# Editing a minibinder against a Bacteroidota thioredoxin family protein

The target is a thioredoxin family protein from Bacteroidota.

Target sequence: MNPNWQELKAVGELPEIVLKSAERPQILFKHSTRCSISTMALNRLMKLDYAFFAQADFYYLDLIAHRDVSAAIADTFDVHHESPQVVVVMNGEATYDASHMEINVAELMTETARNS

Starting binder sequence: QLTPNQRFQRRLRKYLAWLRGLVAAYKASKGDKKKQAALRAKITAFIKFIRTQIAKNEEAEAERKKQQQ

Every structure and outcome here is a computational prediction, and none comes from an experiment.

## Step 1: Lys56→Arg

Lys56, on the binder's second helix, only grazes the target's Asn91. With arginine in its place, the design comes out ahead of the starting binder in the prediction and becomes the incumbent, the design that the next edit builds on. Arg56 rests against Asn91, probably because its longer side chain and flat guanidinium group reach that loop more easily.

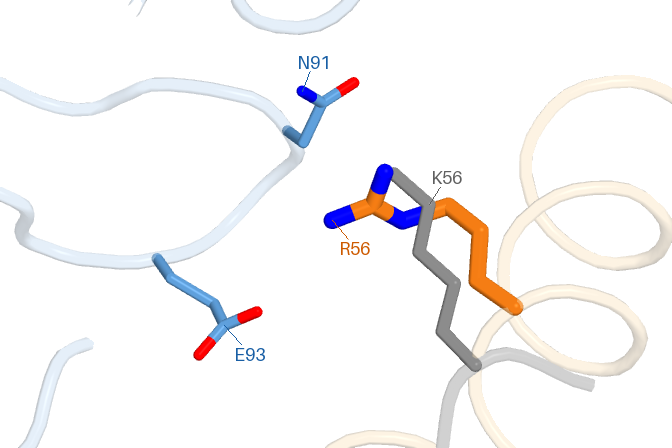
Lys56→Arg near the target's Asn91 and Glu93, with the old side chain in gray, the new one in orange and target residues in blue. Each close-up shows one of several predicted models, with close polar atoms joined by dashes; some don't hold up in repeat predictions, and the text doesn't count them.

## Step 2: Trp18→Asp

Trp18, on the binder's first helix, covers the target's Leu14, Pro15, Val18 and Thr76. Aspartate ranks far lower, and the incumbent stays. The variant cannot be placed on the target with confidence, so its contacts are unknown. A short, charged side chain probably suits this largely nonpolar patch poorly, since burying it means stripping away water with little in return.

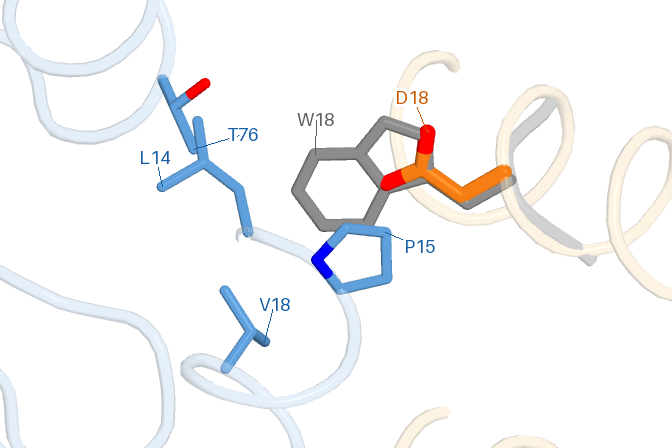
Trp18→Asp, with the variant laid onto the earlier design's pose beside the target's Leu14, Pro15, Val18 and Thr76.

## Step 3: Gln53→Ile

In the incumbent, Gln53 on the second helix makes only faint contact with the target's Asn91. Isoleucine leaves the ranking about level and is not kept. It too just brushes Asn91, suggesting that this position contributes little. Elsewhere, binder Tyr15 gains a hydrogen bond to the backbone of the target's Gly92, and binder Phe46 meets the target's Pro15, without a net benefit.

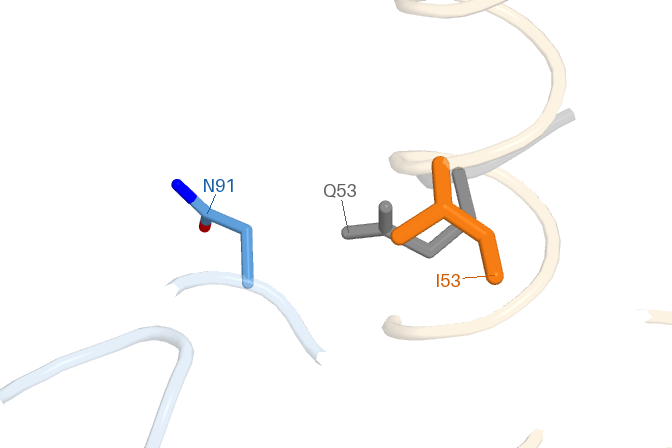
Gln53→Ile beside the target's Asn91.

## Step 4: Arg51→Glu

Arg51, also on the second helix, has no lasting contact with the target. Reversing its charge lowers predicted affinity, so arginine stays. Glu51 has no lasting contact either, and the contacts do not explain the result. One possibility is that added negative charge is unfavorable when the target's binding surface is already acidic.

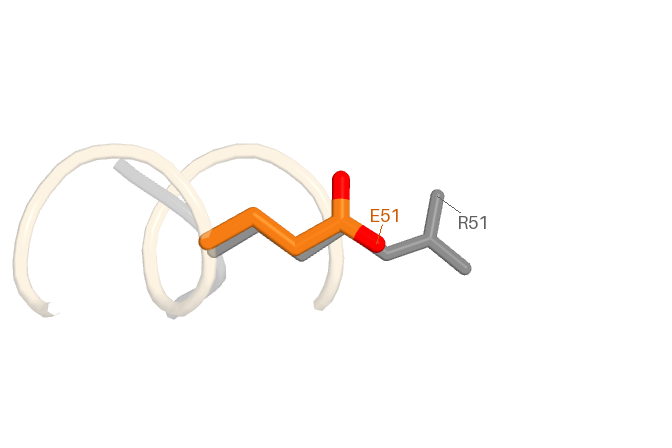
Arg51→Glu, with no target residue close enough to be drawn.

## Step 5: Tyr15→Leu

The binder's Tyr15, on the first helix, leans on the target's Val18. The leucine variant falls far behind in the prediction and is dropped. Leu15 hardly reaches Val18. Being nonpolar is apparently not enough here: the position seems to need the reach and broad face of an aromatic ring.

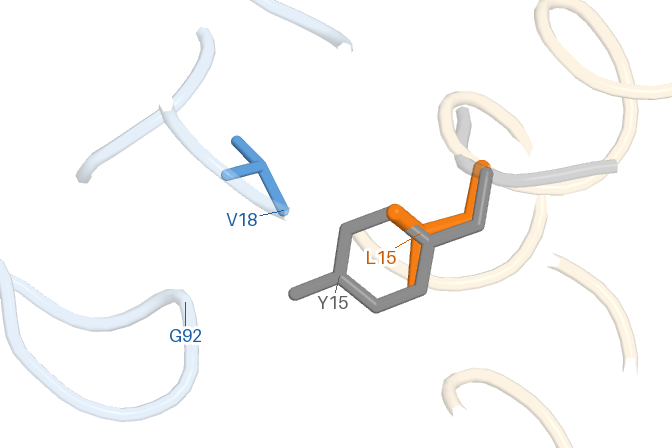
Tyr15→Leu near the target's Val18 and Gly92.

## Step 6: Arg11→Pro

Arg11, on the first helix, lies against the target's Glu93 and forms a salt bridge with it. Predicted affinity is far lower with proline, and the incumbent holds. Pro11 keeps no stable target contact, although binder Tyr15 gains a hydrogen bond to the Gly92 backbone. The cost is probably twofold: the charge pair disappears, and proline, which lacks a backbone NH, tends to disrupt a helix.

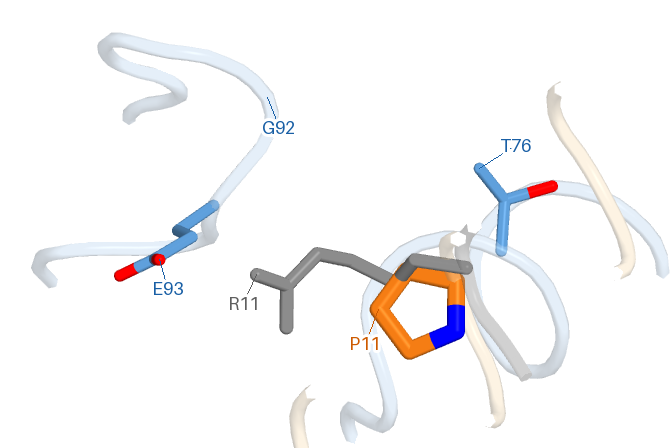
Arg11→Pro near the target's Thr76, Gly92 and Glu93.

## Step 7: Arg11→Gln

The same arginine, paired with the target's Glu93, now becomes a neutral, polar residue. This variant ranks lower and is set aside. Gln11 hydrogen-bonds to the backbone of the target's Thr76, while binder Lys14 gains a hydrogen bond to the Asp75 backbone and loses its packing against Thr76. Glutamine sits comfortably in helices, so the decline points to the Glu93 salt bridge itself as valuable.

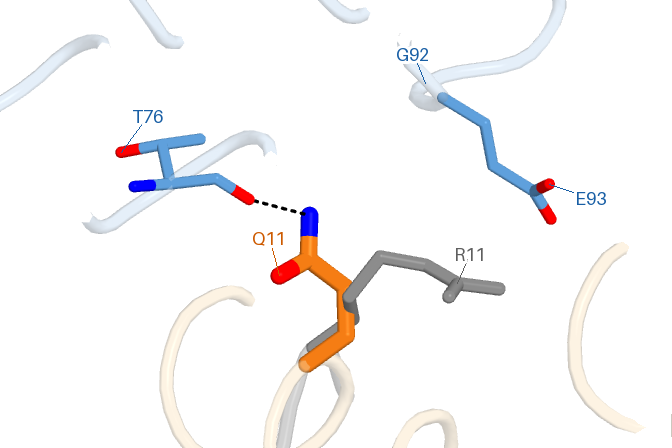
Arg11→Gln with the target's Thr76, Gly92 and Glu93.

## Step 8: Tyr15→Trp

Binder Tyr15, which rests on the target's Val18, is exchanged for a larger aromatic residue. Predicted affinity is higher, and this variant becomes the incumbent, carrying Lys56→Arg/Tyr15→Trp. Trp15 keeps the Val18 contact and extends onto Gly92, though binder Lys14 slips off Thr76. Glycine has no side chain, so its exposed backbone plausibly offers a good surface for a broad ring. That reading also fits the poor showing of the smaller leucine.

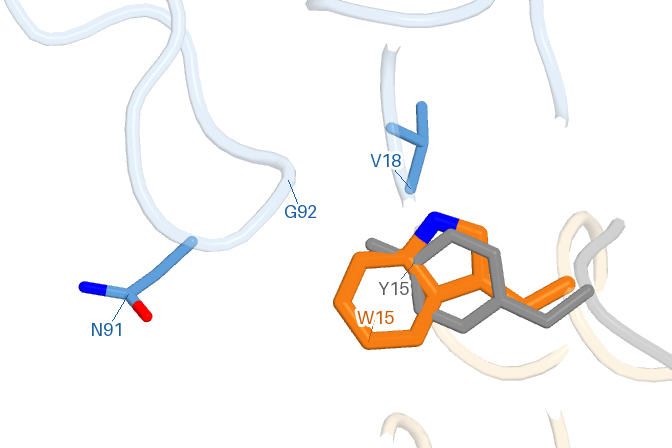
Tyr15→Trp beside the target's Val18, Asn91 and Gly92.

## Step 9: Trp18→Leu

Binder Trp18 spans the target's Leu14, Pro15, Val18 and Thr76. Leucine comes out ahead in the prediction and joins the incumbent, even though Leu18 touches only Pro15 and Thr76.

The surrounding contacts shift as well. Binder Trp15 gives up Val18 and hydrogen-bonds to the Gly92 backbone, binder Leu22 meets the target's Pro15, and Arg10 settles against Asp78, while Arg56 loses its packing with Asn91. A compact side chain may let the first helix seat better while still supplying the nonpolar surface that aspartate lacks.

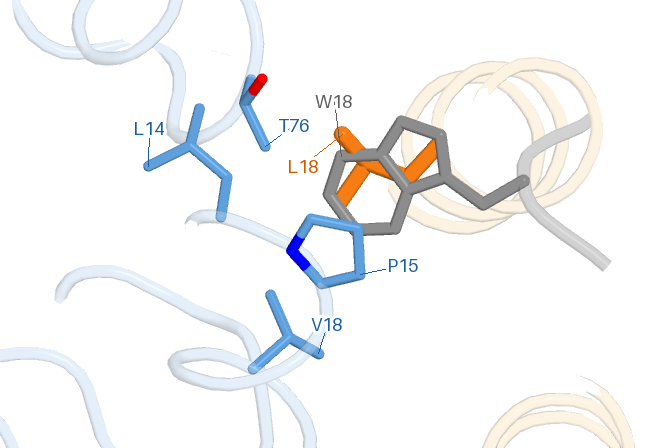
Trp18→Leu against the target's Leu14, Pro15, Val18 and Thr76.

## Step 10: Lys42→Leu

Lys42, on the second helix, lies along the target's Glu16 and makes a salt bridge to it. Leucine ranks about the same, so lysine remains. Leu42 still touches Glu16 but cannot pair with its charge, and binder Phe46 loses contact with the target's Leu19. This salt bridge seems dispensable, perhaps because water weakens it.

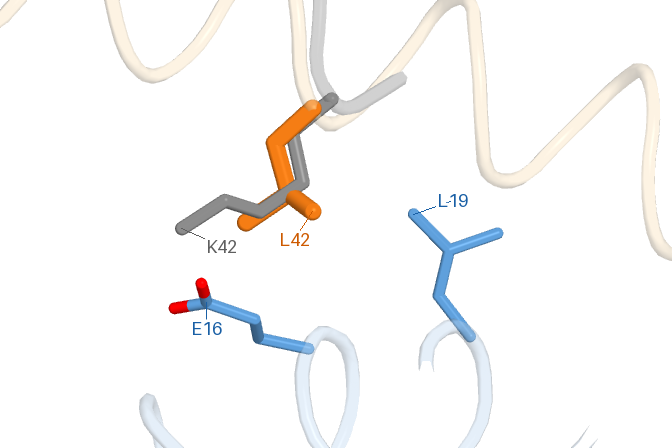
Lys42→Leu near the target's Glu16 and Leu19.

## Step 11: Phe46→Met

Phe46, on the second helix, sits against the target's Pro15, Val18 and Leu19. With methionine, predicted affinity is essentially unchanged, and the edit is not carried forward. Met46 covers the same residues; binder Leu18 gains contact with Val18, and Arg10 loses its packing against Asp78. Nonpolar bulk, whether aromatic or flexible, appears sufficient here.

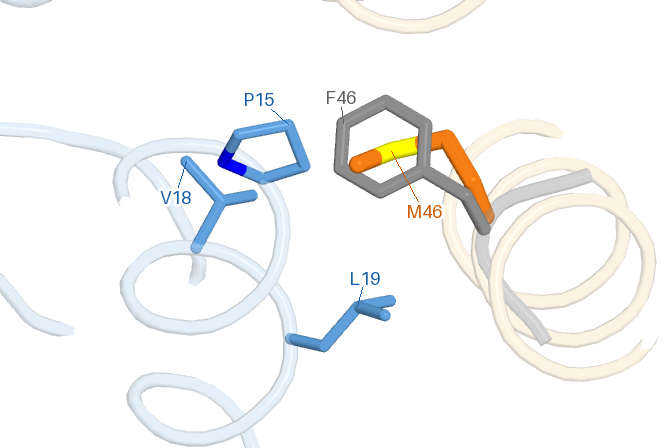
Phe46→Met against the target's Pro15, Val18 and Leu19.

## Step 12: Arg10→Lys

Arg10, on the first helix, both rests on the target's Asp78 and forms a salt bridge with it. The lysine variant draws level in the prediction, leaving the incumbent in place. Lys10 retains the salt bridge without the packing, which suggests that arginine's extra contact adds little.

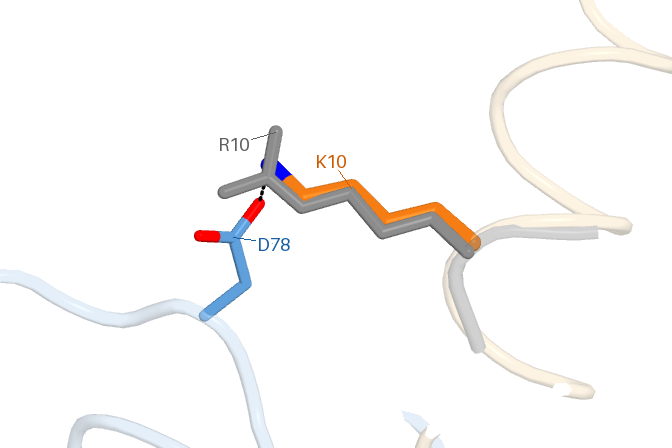
Arg10→Lys beside the target's Asp78.

## Step 13: Lys14→His

The binder's Lys14, on the first helix, touches the target's Asp75 and Thr76, forming a salt bridge to Asp75 and a hydrogen bond to its backbone. Histidine comes out behind in the prediction and is discarded. His14 preserves the packing and the hydrogen bond, but the salt bridge is gone, and binder Arg10 no longer lies against Asp78. Histidine is mostly uncharged at neutral pH, so the missing positive charge is the likely cause.

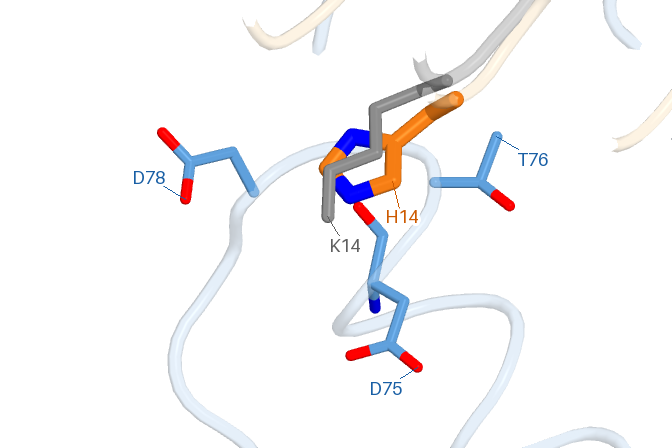
Lys14→His near the target's Asp75, Thr76 and Asp78.

## Step 14: Leu22→Met

Binder Leu22, farther along the first helix, contacts the target's Pro15. Methionine makes no real difference to the ranking, and leucine stays. Met22 makes the same contact, so either nonpolar side chain seems able to cover the proline ring.

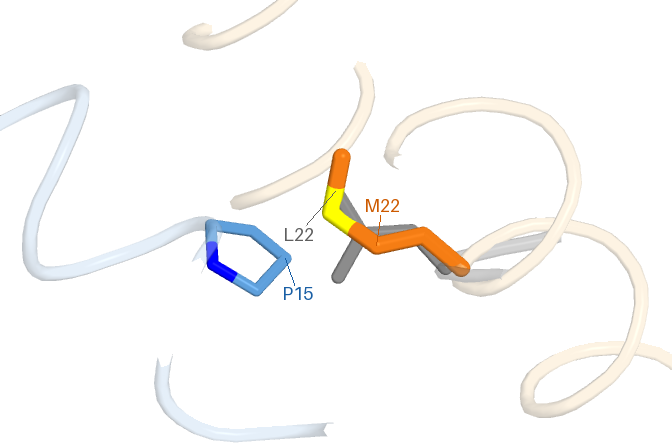
Leu22→Met beside the target's Pro15.

## Step 15: Arg10→Tyr

Arg10, with its packing and salt bridge to the target's Asp78, now gives way to an uncharged aromatic residue. Predicted affinity stays about the same, and the incumbent is retained. Tyr10 lies against Asp78 without a salt bridge, and binder Lys14 loses its hydrogen bond to the Asp75 backbone. Together with the lysine variant, this suggests that position 10 depends on neither charge nor packing in particular.

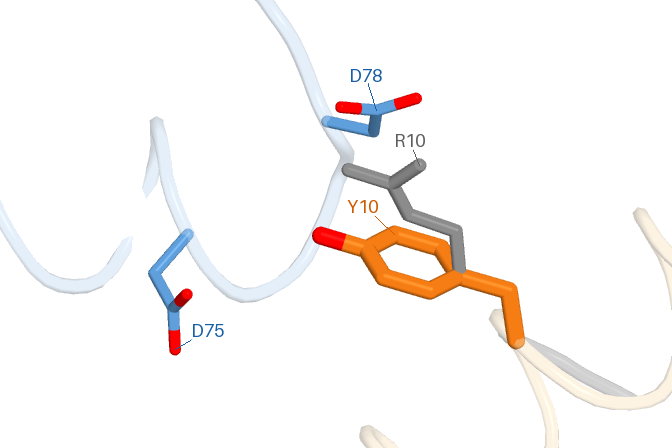
Arg10→Tyr near the target's Asp75 and Asp78.

## Step 16: Leu18→Tyr

Binder Leu18 rests on the target's Pro15 and Thr76. Tyrosine ranks lower, so leucine is kept. Tyr18 holds those contacts and adds a hydrogen bond to Thr76, but the shifts seen in step 9 reverse. Binder Trp15 returns to Val18 and loses its Gly92 hydrogen bond, Leu22 leaves Pro15, Arg10 loses its packing with Asp78, and Arg56 regains Asn91. A bulky ring here probably keeps the helix from its preferred seating, a cost that the new hydrogen bond does not repay.

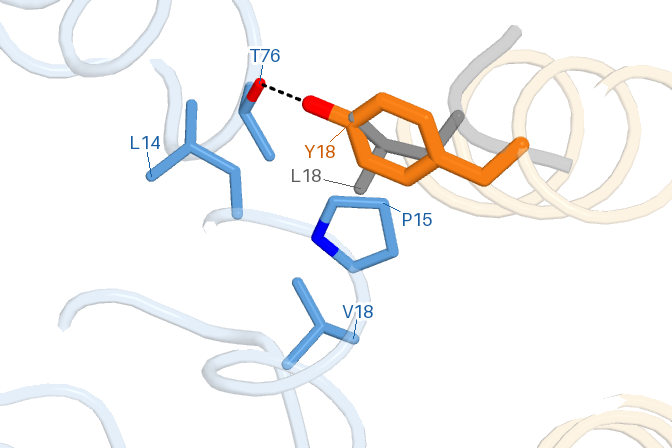
Leu18→Tyr against the target's Leu14, Pro15, Val18 and Thr76.

## The final design

The best design carries Lys56→Arg/Tyr15→Trp/Trp18→Leu. It ranks far higher than the starting binder, and its interface is predicted with confidence.

Final sequence: QLTPNQRFQRRLRKWLALLRGLVAAYKASKGDKKKQAALRAKITAFIKFIRTQIARNEEAEAERKKQQQ

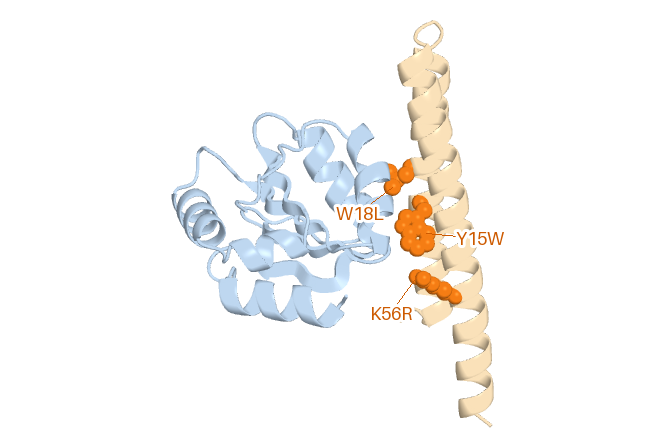
The whole final complex, with the target in pale blue, the binder in pale orange and the side chains that differ from the start as orange spheres.

## What this target wants from a binder

On the first helix, the predictions favor a large aromatic residue at binder position 15, with tryptophan against the target's Gly92 doing best. At position 18 they favor compact, nonpolar leucine over the target's Pro15 and Thr76. They also favor positive charges at positions 11 and 14, paired with the target's Glu93 and Asp75.

On the second helix, binder Ala45, Phe46 and Phe49 together cover the target's nonpolar Pro15, Val18, Leu19 and Ala22, although only Phe46 is varied here. Methionine serves about equally at binder positions 22 and 46, and positions 10, 42 and 53 tolerate the replacements tried. Arginine is favored over lysine at 56, though its Asn91 packing does not persist in the final design.

The predictions argue against aspartate or a bulky ring at binder position 18, leucine at 15, loss of the charge at 11 or 14, and especially proline at 11. They also disfavor glutamate at 51, even though that position has no lasting contact with the target.